# Designing a minibinder against a bacterial HEPN domain-containing protein

Target, a bacterial HEPN domain-containing protein: MTKDEHIRYWLQGAGHDLKAAESLFESKKYDWCLFIAHLVLEKAIKAIFALKHDKVPPKTHNLVKLAEQSLIELTDERQIFFDEVNDFNLEVRYPDFKHDFYNSCTKDFTEMYFNKIKENYQWLKSLIESGK

Starting binder: QSLKRLREVFEDPELMREIREEAKEAGEATVEEIERERDRAMNAGSPDEALRIIGDLSDRLENKGAKAAAALLYALARNAQ

All structures and outcomes here are computed predictions, untested by experiment.

## The binder's helix 5

The first design makes the replacement R78->Q in the binder's helix 5, where the arginine rests against target H16. Should it be adopted, the target is predicted to be held about equally tightly. The binder shifts and Q78 only grazes target K43, so the arginine seems dispensable. The starting binder remains the current lead.

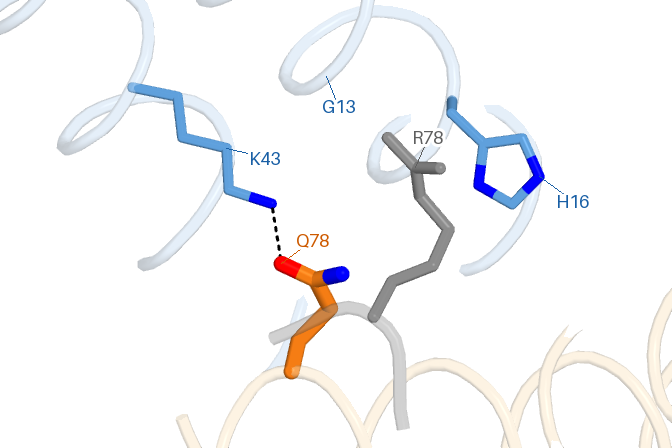
R78->Q near target H16 and K43, with the old side chain gray, the new one orange and target residues blue. Each close-up shows one of several predicted models, with close polar atoms joined by dashes; the text counts only contacts that most of the models share.

L72->M changes a leucine lying against target L24 and W32. The variant shows poorer predicted binding and is dropped. Methionine trades L24 for target K29, the binder moves, and its N79 loses hydrogen bonds to target D17 and K43. Leucine's compact branch probably fits this nonpolar spot better.

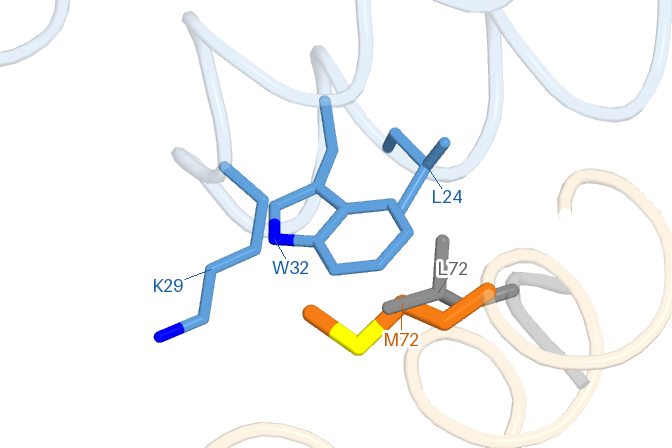
L72->M with target L24, K29 and W32.

L76->E alters another leucine touching target W32. It seems to hurt predicted binding severely and is rejected. No reliable bound arrangement emerges, plausibly because burying a carboxylate against tryptophan costs it its water without supplying a partner charge.

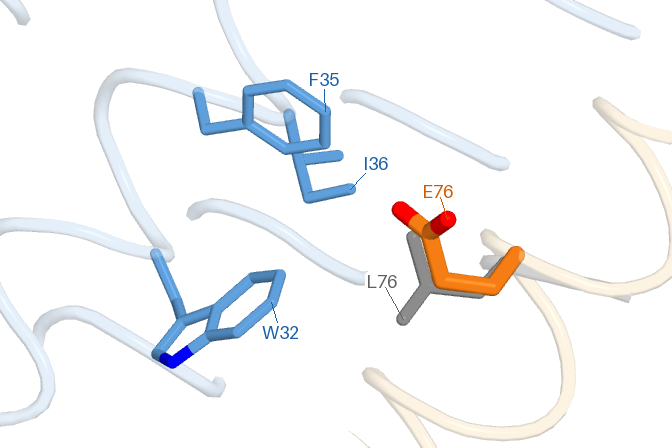
L76->E with target W32, F35 and I36.

L76->F puts an aromatic ring at that same W32 contact. Its predicted binding is stronger than that of the current lead. Phenylalanine reaches target F35 and I36 as well as W32, probably covering more of this hydrophobic patch. This design becomes the current lead.

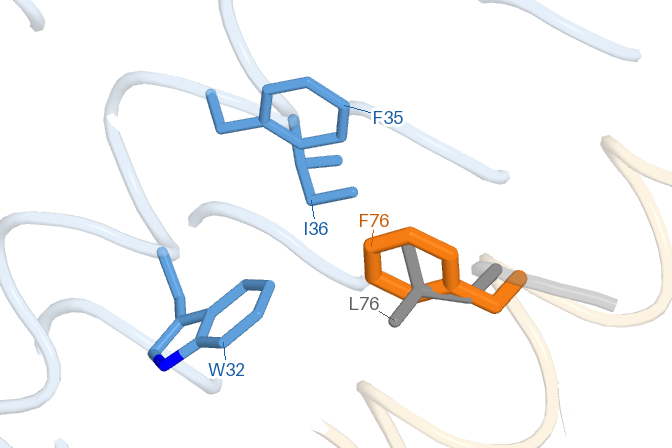
L76->F with target W32, F35 and I36.

## Helix 2 and its neighbours on helix 5

The next design combines E14->R, L15->I, E18->N and F76->Y. In helix 2, E14 touches target K98, L15 touches target W32, and E18 meets W32 and forms a salt bridge with target K29; F76 covers the hydrophobic patch. The binder is now predicted to bind far less readily, and the set is discarded. The model cannot place it with confidence. Removing acids near lysines may contribute, but no single replacement can be blamed.

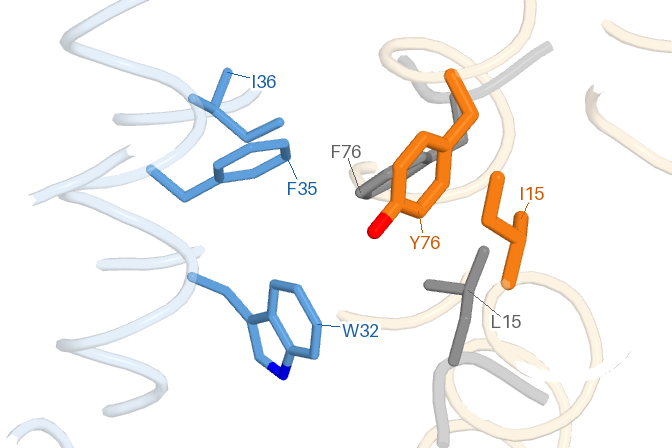
F76->Y and L15->I with target W32, F35 and I36.

R78->N shortens the side chain resting on target H16. Should it be adopted, the target is expected to be held much more weakly, so R78 stays. Asparagine only brushes target H16 and K43. Since glutamine also made little contact yet was tolerated, the contacts do not explain the loss. Asparagine's lower helix propensity might.

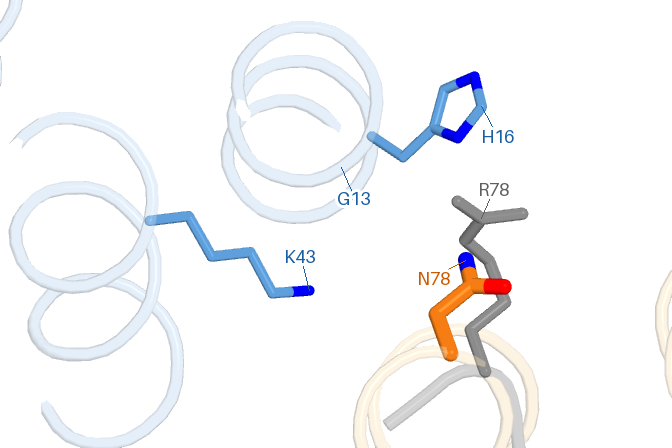
R78->N near target H16 and K43.

E22->F replaces a helix 2 glutamate that forms a salt bridge with target K29. The variant shows essentially unchanged predicted binding and is not kept. The ring lies against target K29 and W32, perhaps making up for the lost charge pair.

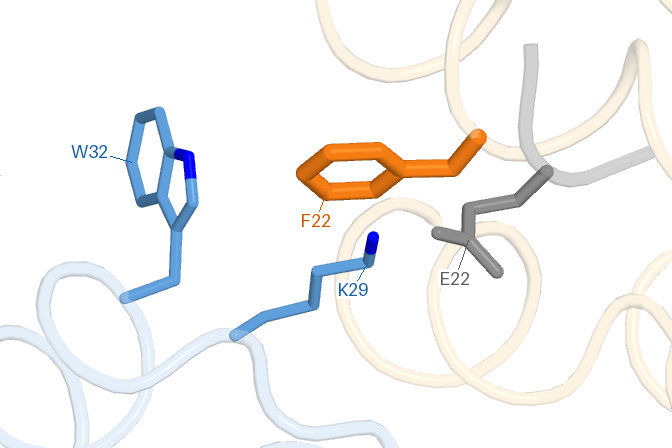
E22->F with target K29 and W32.

E14->D shortens the acid lying against target K98. It seems not to matter for predicted binding, and E14 stays. Aspartate forms a salt bridge with K98, suggesting that the flexible lysine accommodates either length.

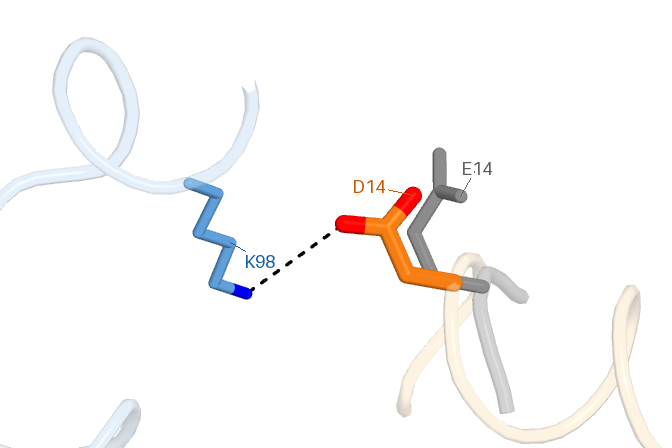
E14->D with target K98.

L15->F, E18->S, A68->I and A75->S come together. L15 and E18 touch target W32, with E18 also pairing with target K29. In helix 5, A68 grazes target L24, S27 and K29, and A75 grazes target D17, A20 and I36. Predicted binding is far weaker than that of the current lead, which stands. No dependable complex appears, and crowding cannot be separated from the loss of a salt bridge.

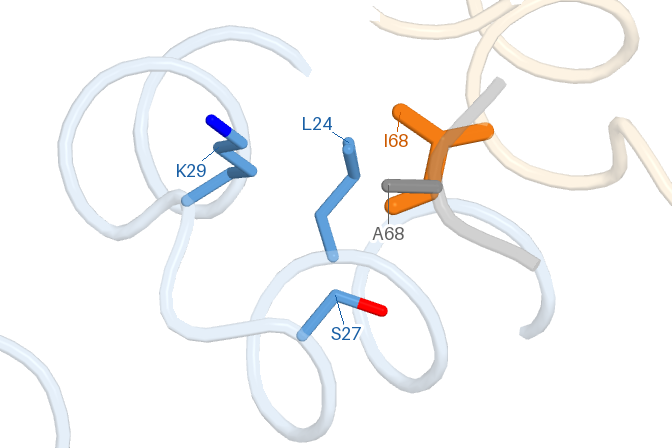
A68->I with target L24, S27 and K29.

## The end of helix 5

N79->L removes an amide that hydrogen-bonds to target D17 and K43. The binder is now predicted to bind more readily. It settles into a new position, with L79 against target W32, F35, V92 and R93 and its backbone hydrogen-bonded to R93. Binder Y74 takes over the bond to D17. Burying leucine among these largely nonpolar groups probably outweighs the lost polar bonds. This design becomes the current lead.

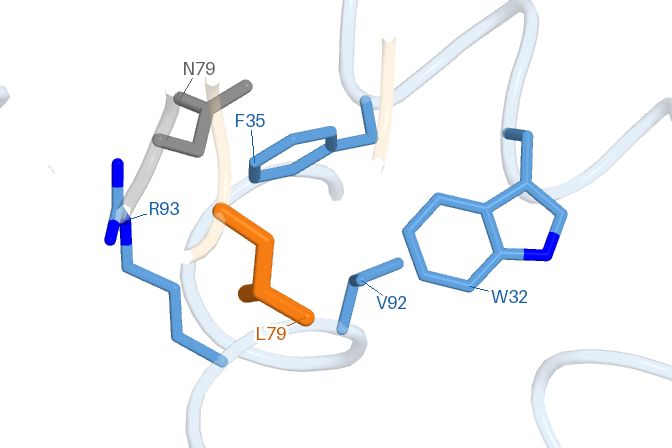
N79->L with target W32, F35, V92 and R93, the old binder overlaid on the new position.

R78->Q returns in this altered setting. The arginine now forms a salt bridge with target D17, lies on target I36 and L39, sits near the like charge of target K43 and makes a backbone hydrogen bond to target R93. Should glutamine be adopted, the predicted hold on the target is about equally tight, so the current lead stays. Q78 keeps the I36 and L39 contacts, and losing the attraction may be offset by losing the repulsion.

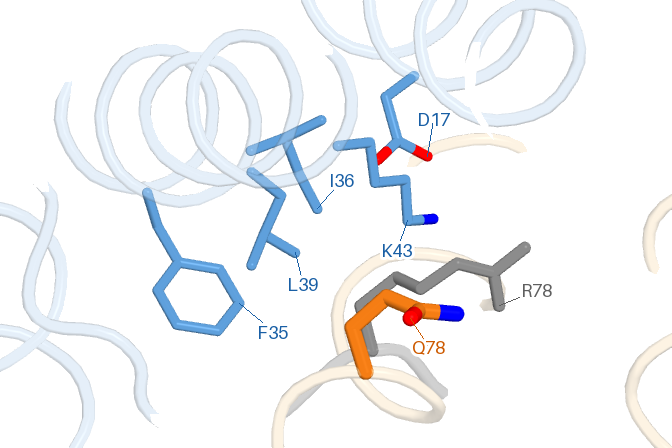
R78->Q with target D17, F35, I36, L39 and K43.

Another design joins K67->R, Y74->H, F76->M and L79->I. K67 has no lasting target contact, Y74 bonds to target D17 and touches target A20, F76 rests on target W32, and L79 fills its new site. The variant shows much poorer predicted binding and is set aside. The binder shifts: R67 skims target S23, H74 keeps only the D17 bond, M76 loses steady contact, and I79 retains most of leucine's contacts. Thinner nonpolar packing is a plausible shared cause.

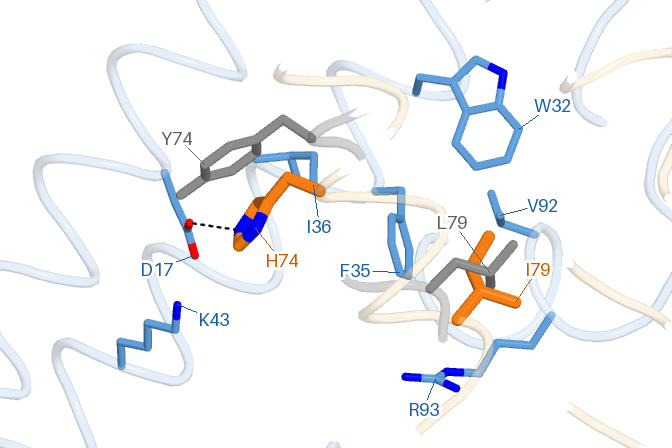
L79->I and Y74->H with target D17, W32, F35, I36, K43, V92 and R93.

## The flanks and centre of the contact surface

A68->V enlarges a residue that just reaches target S27. It seems not to matter for predicted binding, and alanine stays. Valine sits against target S23 and S27, but some binder contacts elsewhere lapse, perhaps cancelling any gain at this polar edge.

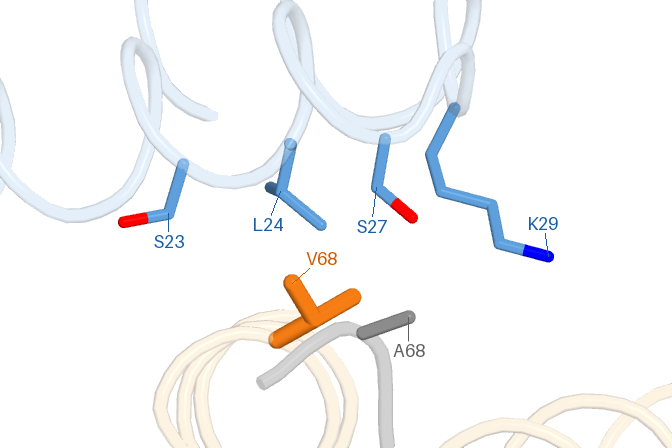
A68->V with target S23, L24, S27 and K29.

Next come L57->F, A66->L, L72->I and R78->Q. L57 in helix 4 and A66 in a loop make no steady target contact. L72 touches target L24, K29 and W32, while R78 pairs with target D17. Predicted binding is far weaker than that of the current lead, and none is kept. F57 and L66 remain uninvolved, Q78 lies on target F35, I36 and L39, and I72 merely grazes L24. Since R78->Q alone was neutral, suspicion falls on the other three, including the lost packing at 72.

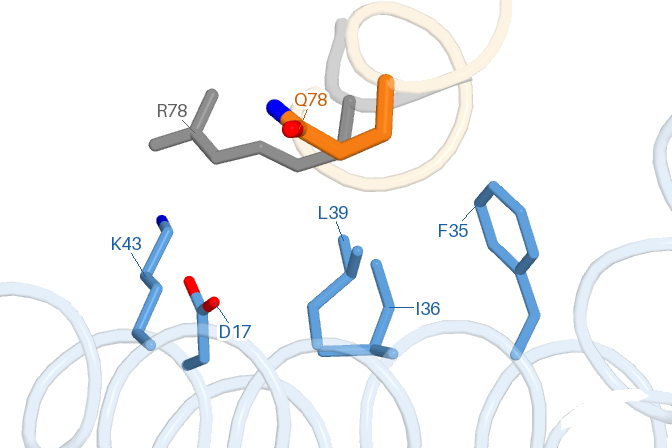
R78->Q with target D17, F35, I36, L39 and K43.

A23->L enlarges a helix 2 residue with no lasting target contact. The binder is now predicted to bind far less readily, so A23 stays. Leucine does not engage the target either, leaving the loss unexplained by contacts. It may disturb the binder's own helical packing.

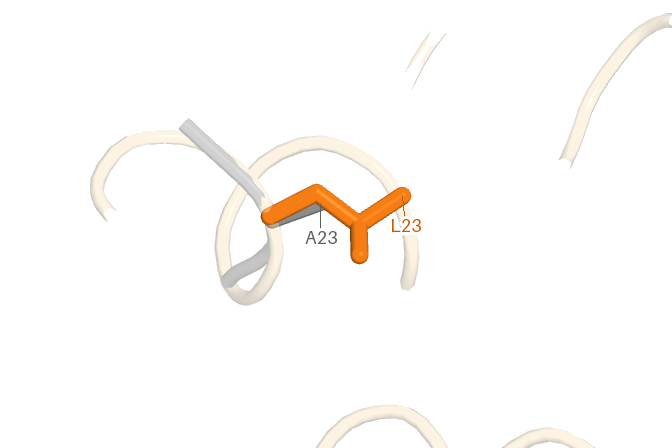
A23->L, with no target residue near enough to be drawn.

R5->Y, K67->T, Y74->K and L79->K follow. R5 in helix 1 lies near the like charge of target R93, K67 makes no steady contact, Y74 engages target D17 and A20, and L79 nestles by target F35 and V92. Should these be adopted, the target is expected to be held much more weakly, so they are dropped. No convincing complex forms. Lysine seems ill suited to the nonpolar site beside R93, although it is not tested alone.

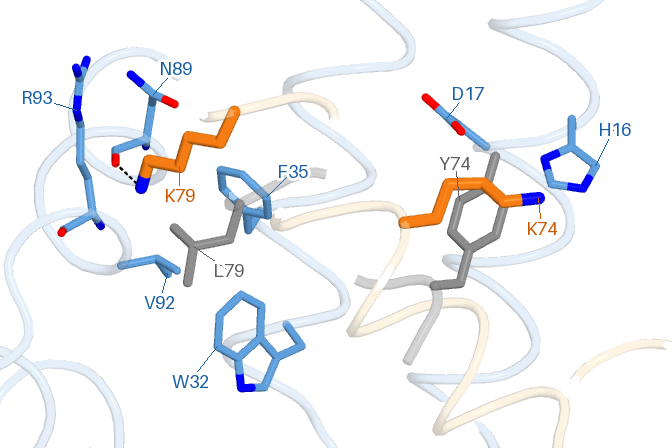
L79->K and Y74->K with target H16, D17, W32, F35, N89, V92 and R93.

A71->S, Y74->H, A75->L and F76->D all lie in helix 5. A71 touches target L24, Y74 target D17 and A20, A75 target W32 and I36, and F76 target W32. The variant shows much poorer predicted binding and is rejected. Its placement is uncertain. The acid at 76 recalls L76->E, but the other replacements may also contribute.

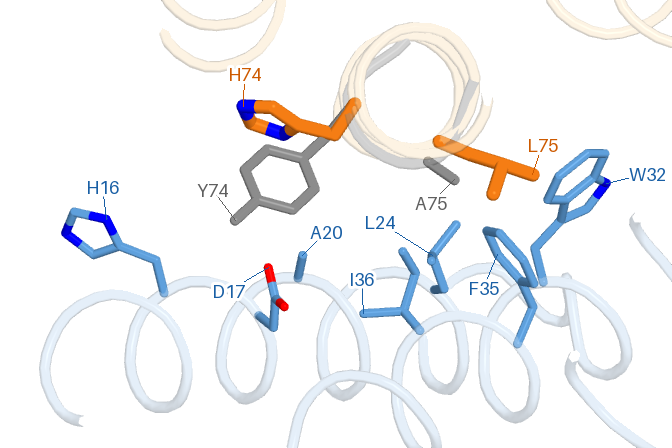
A75->L and Y74->H overlaid on the earlier complex, with target H16, D17, A20, L24, W32, F35 and I36.

L15->Y, Y74->Q, A75->R and R78->Y are then combined. L15 and A75 both touch target W32, while Y74 and R78 both bond to target D17. The set seems to hurt predicted binding severely and is not kept. No trustworthy arrangement results. Crowding around W32 and weakened bonding to D17 are both possible causes.

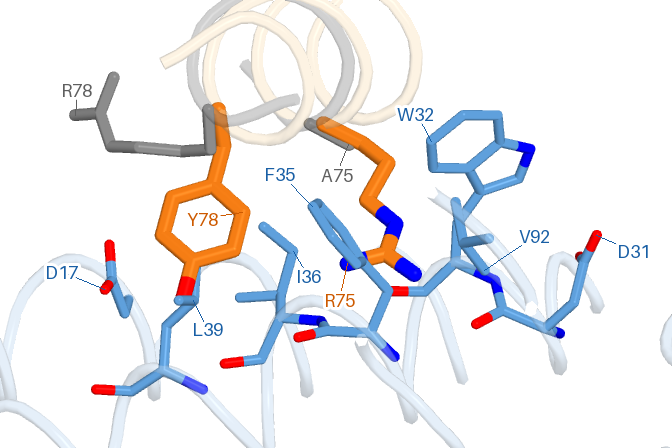
R78->Y and A75->R overlaid on the earlier complex, with target D17, D31, W32, F35, I36, L39 and V92.

R17->E and E25->K reverse charges at helix 2 positions without steady target contact. They come with A68->V, beside target S27, and R78->Q, at the salt bridge to target D17. Predicted binding is stronger than that of the current lead, and all four are carried forward. V68 lies on target S27 and K29, and Q78 on target F35 and L39, while binder E18 and E62 gain hydrogen bonds to target W32 and H16, respectively. A68->V and R78->Q were each neutral alone, and binder E17 and K25 make no steady contact, so the gain may be indirect or collective.

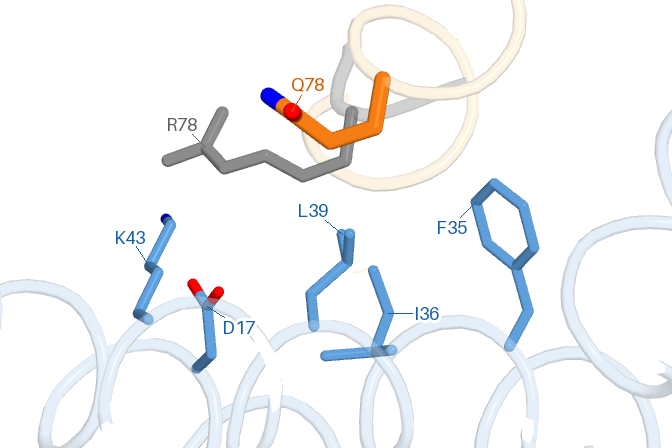
R78->Q with target D17, F35, I36, L39 and K43.

## What the target asks of a binder

This last design is the best overall, with a confidently modelled interface and far better predicted binding than the start. It carries R17->E, E25->K, A68->V, L76->F, R78->Q and N79->L.

Final binder: QSLKRLREVFEDPELMEEIREEAKKAGEATVEEIERERDRAMNAGSPDEALRIIGDLSDRLENKGAKVAAALLYAFAQLAQ

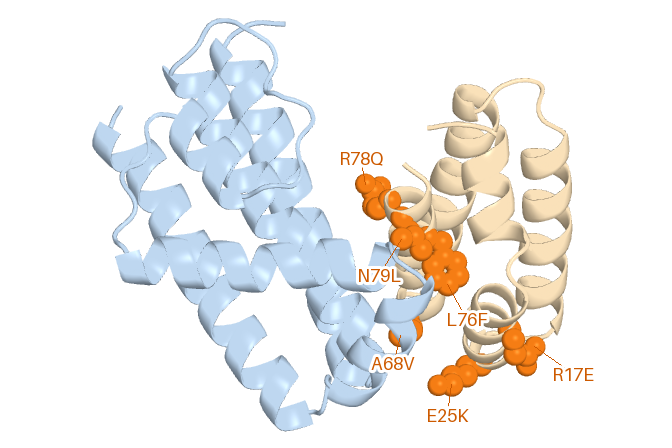
The final complex, with the target pale blue, the binder pale orange and the changed side chains as orange spheres.

The predictions favor a nonpolar face on helix 5 covering target L24, W32, F35, I36 and V92. Phenylalanine at binder position 76 and leucine at 79 each help on their own, and leucine is preferred to methionine at 72. Alanines at 71 and 75 and binder L15 complete this face, though they are never varied singly.

Around it, binder Y74 hydrogen-bonds to target D17 and K43, and binder E18 and E22 pair with target K29. The rim appears more forgiving, accepting aspartate at 14, phenylalanine at 22, valine at 68, and arginine or glutamine at 78.

The predictions disfavor an acid at 76, asparagine at 78 and leucine at 23, even though that last position lies outside the interface. Less certainly, because the evidence comes from combined replacements, they also argue against charge at 79 and bulk at 75.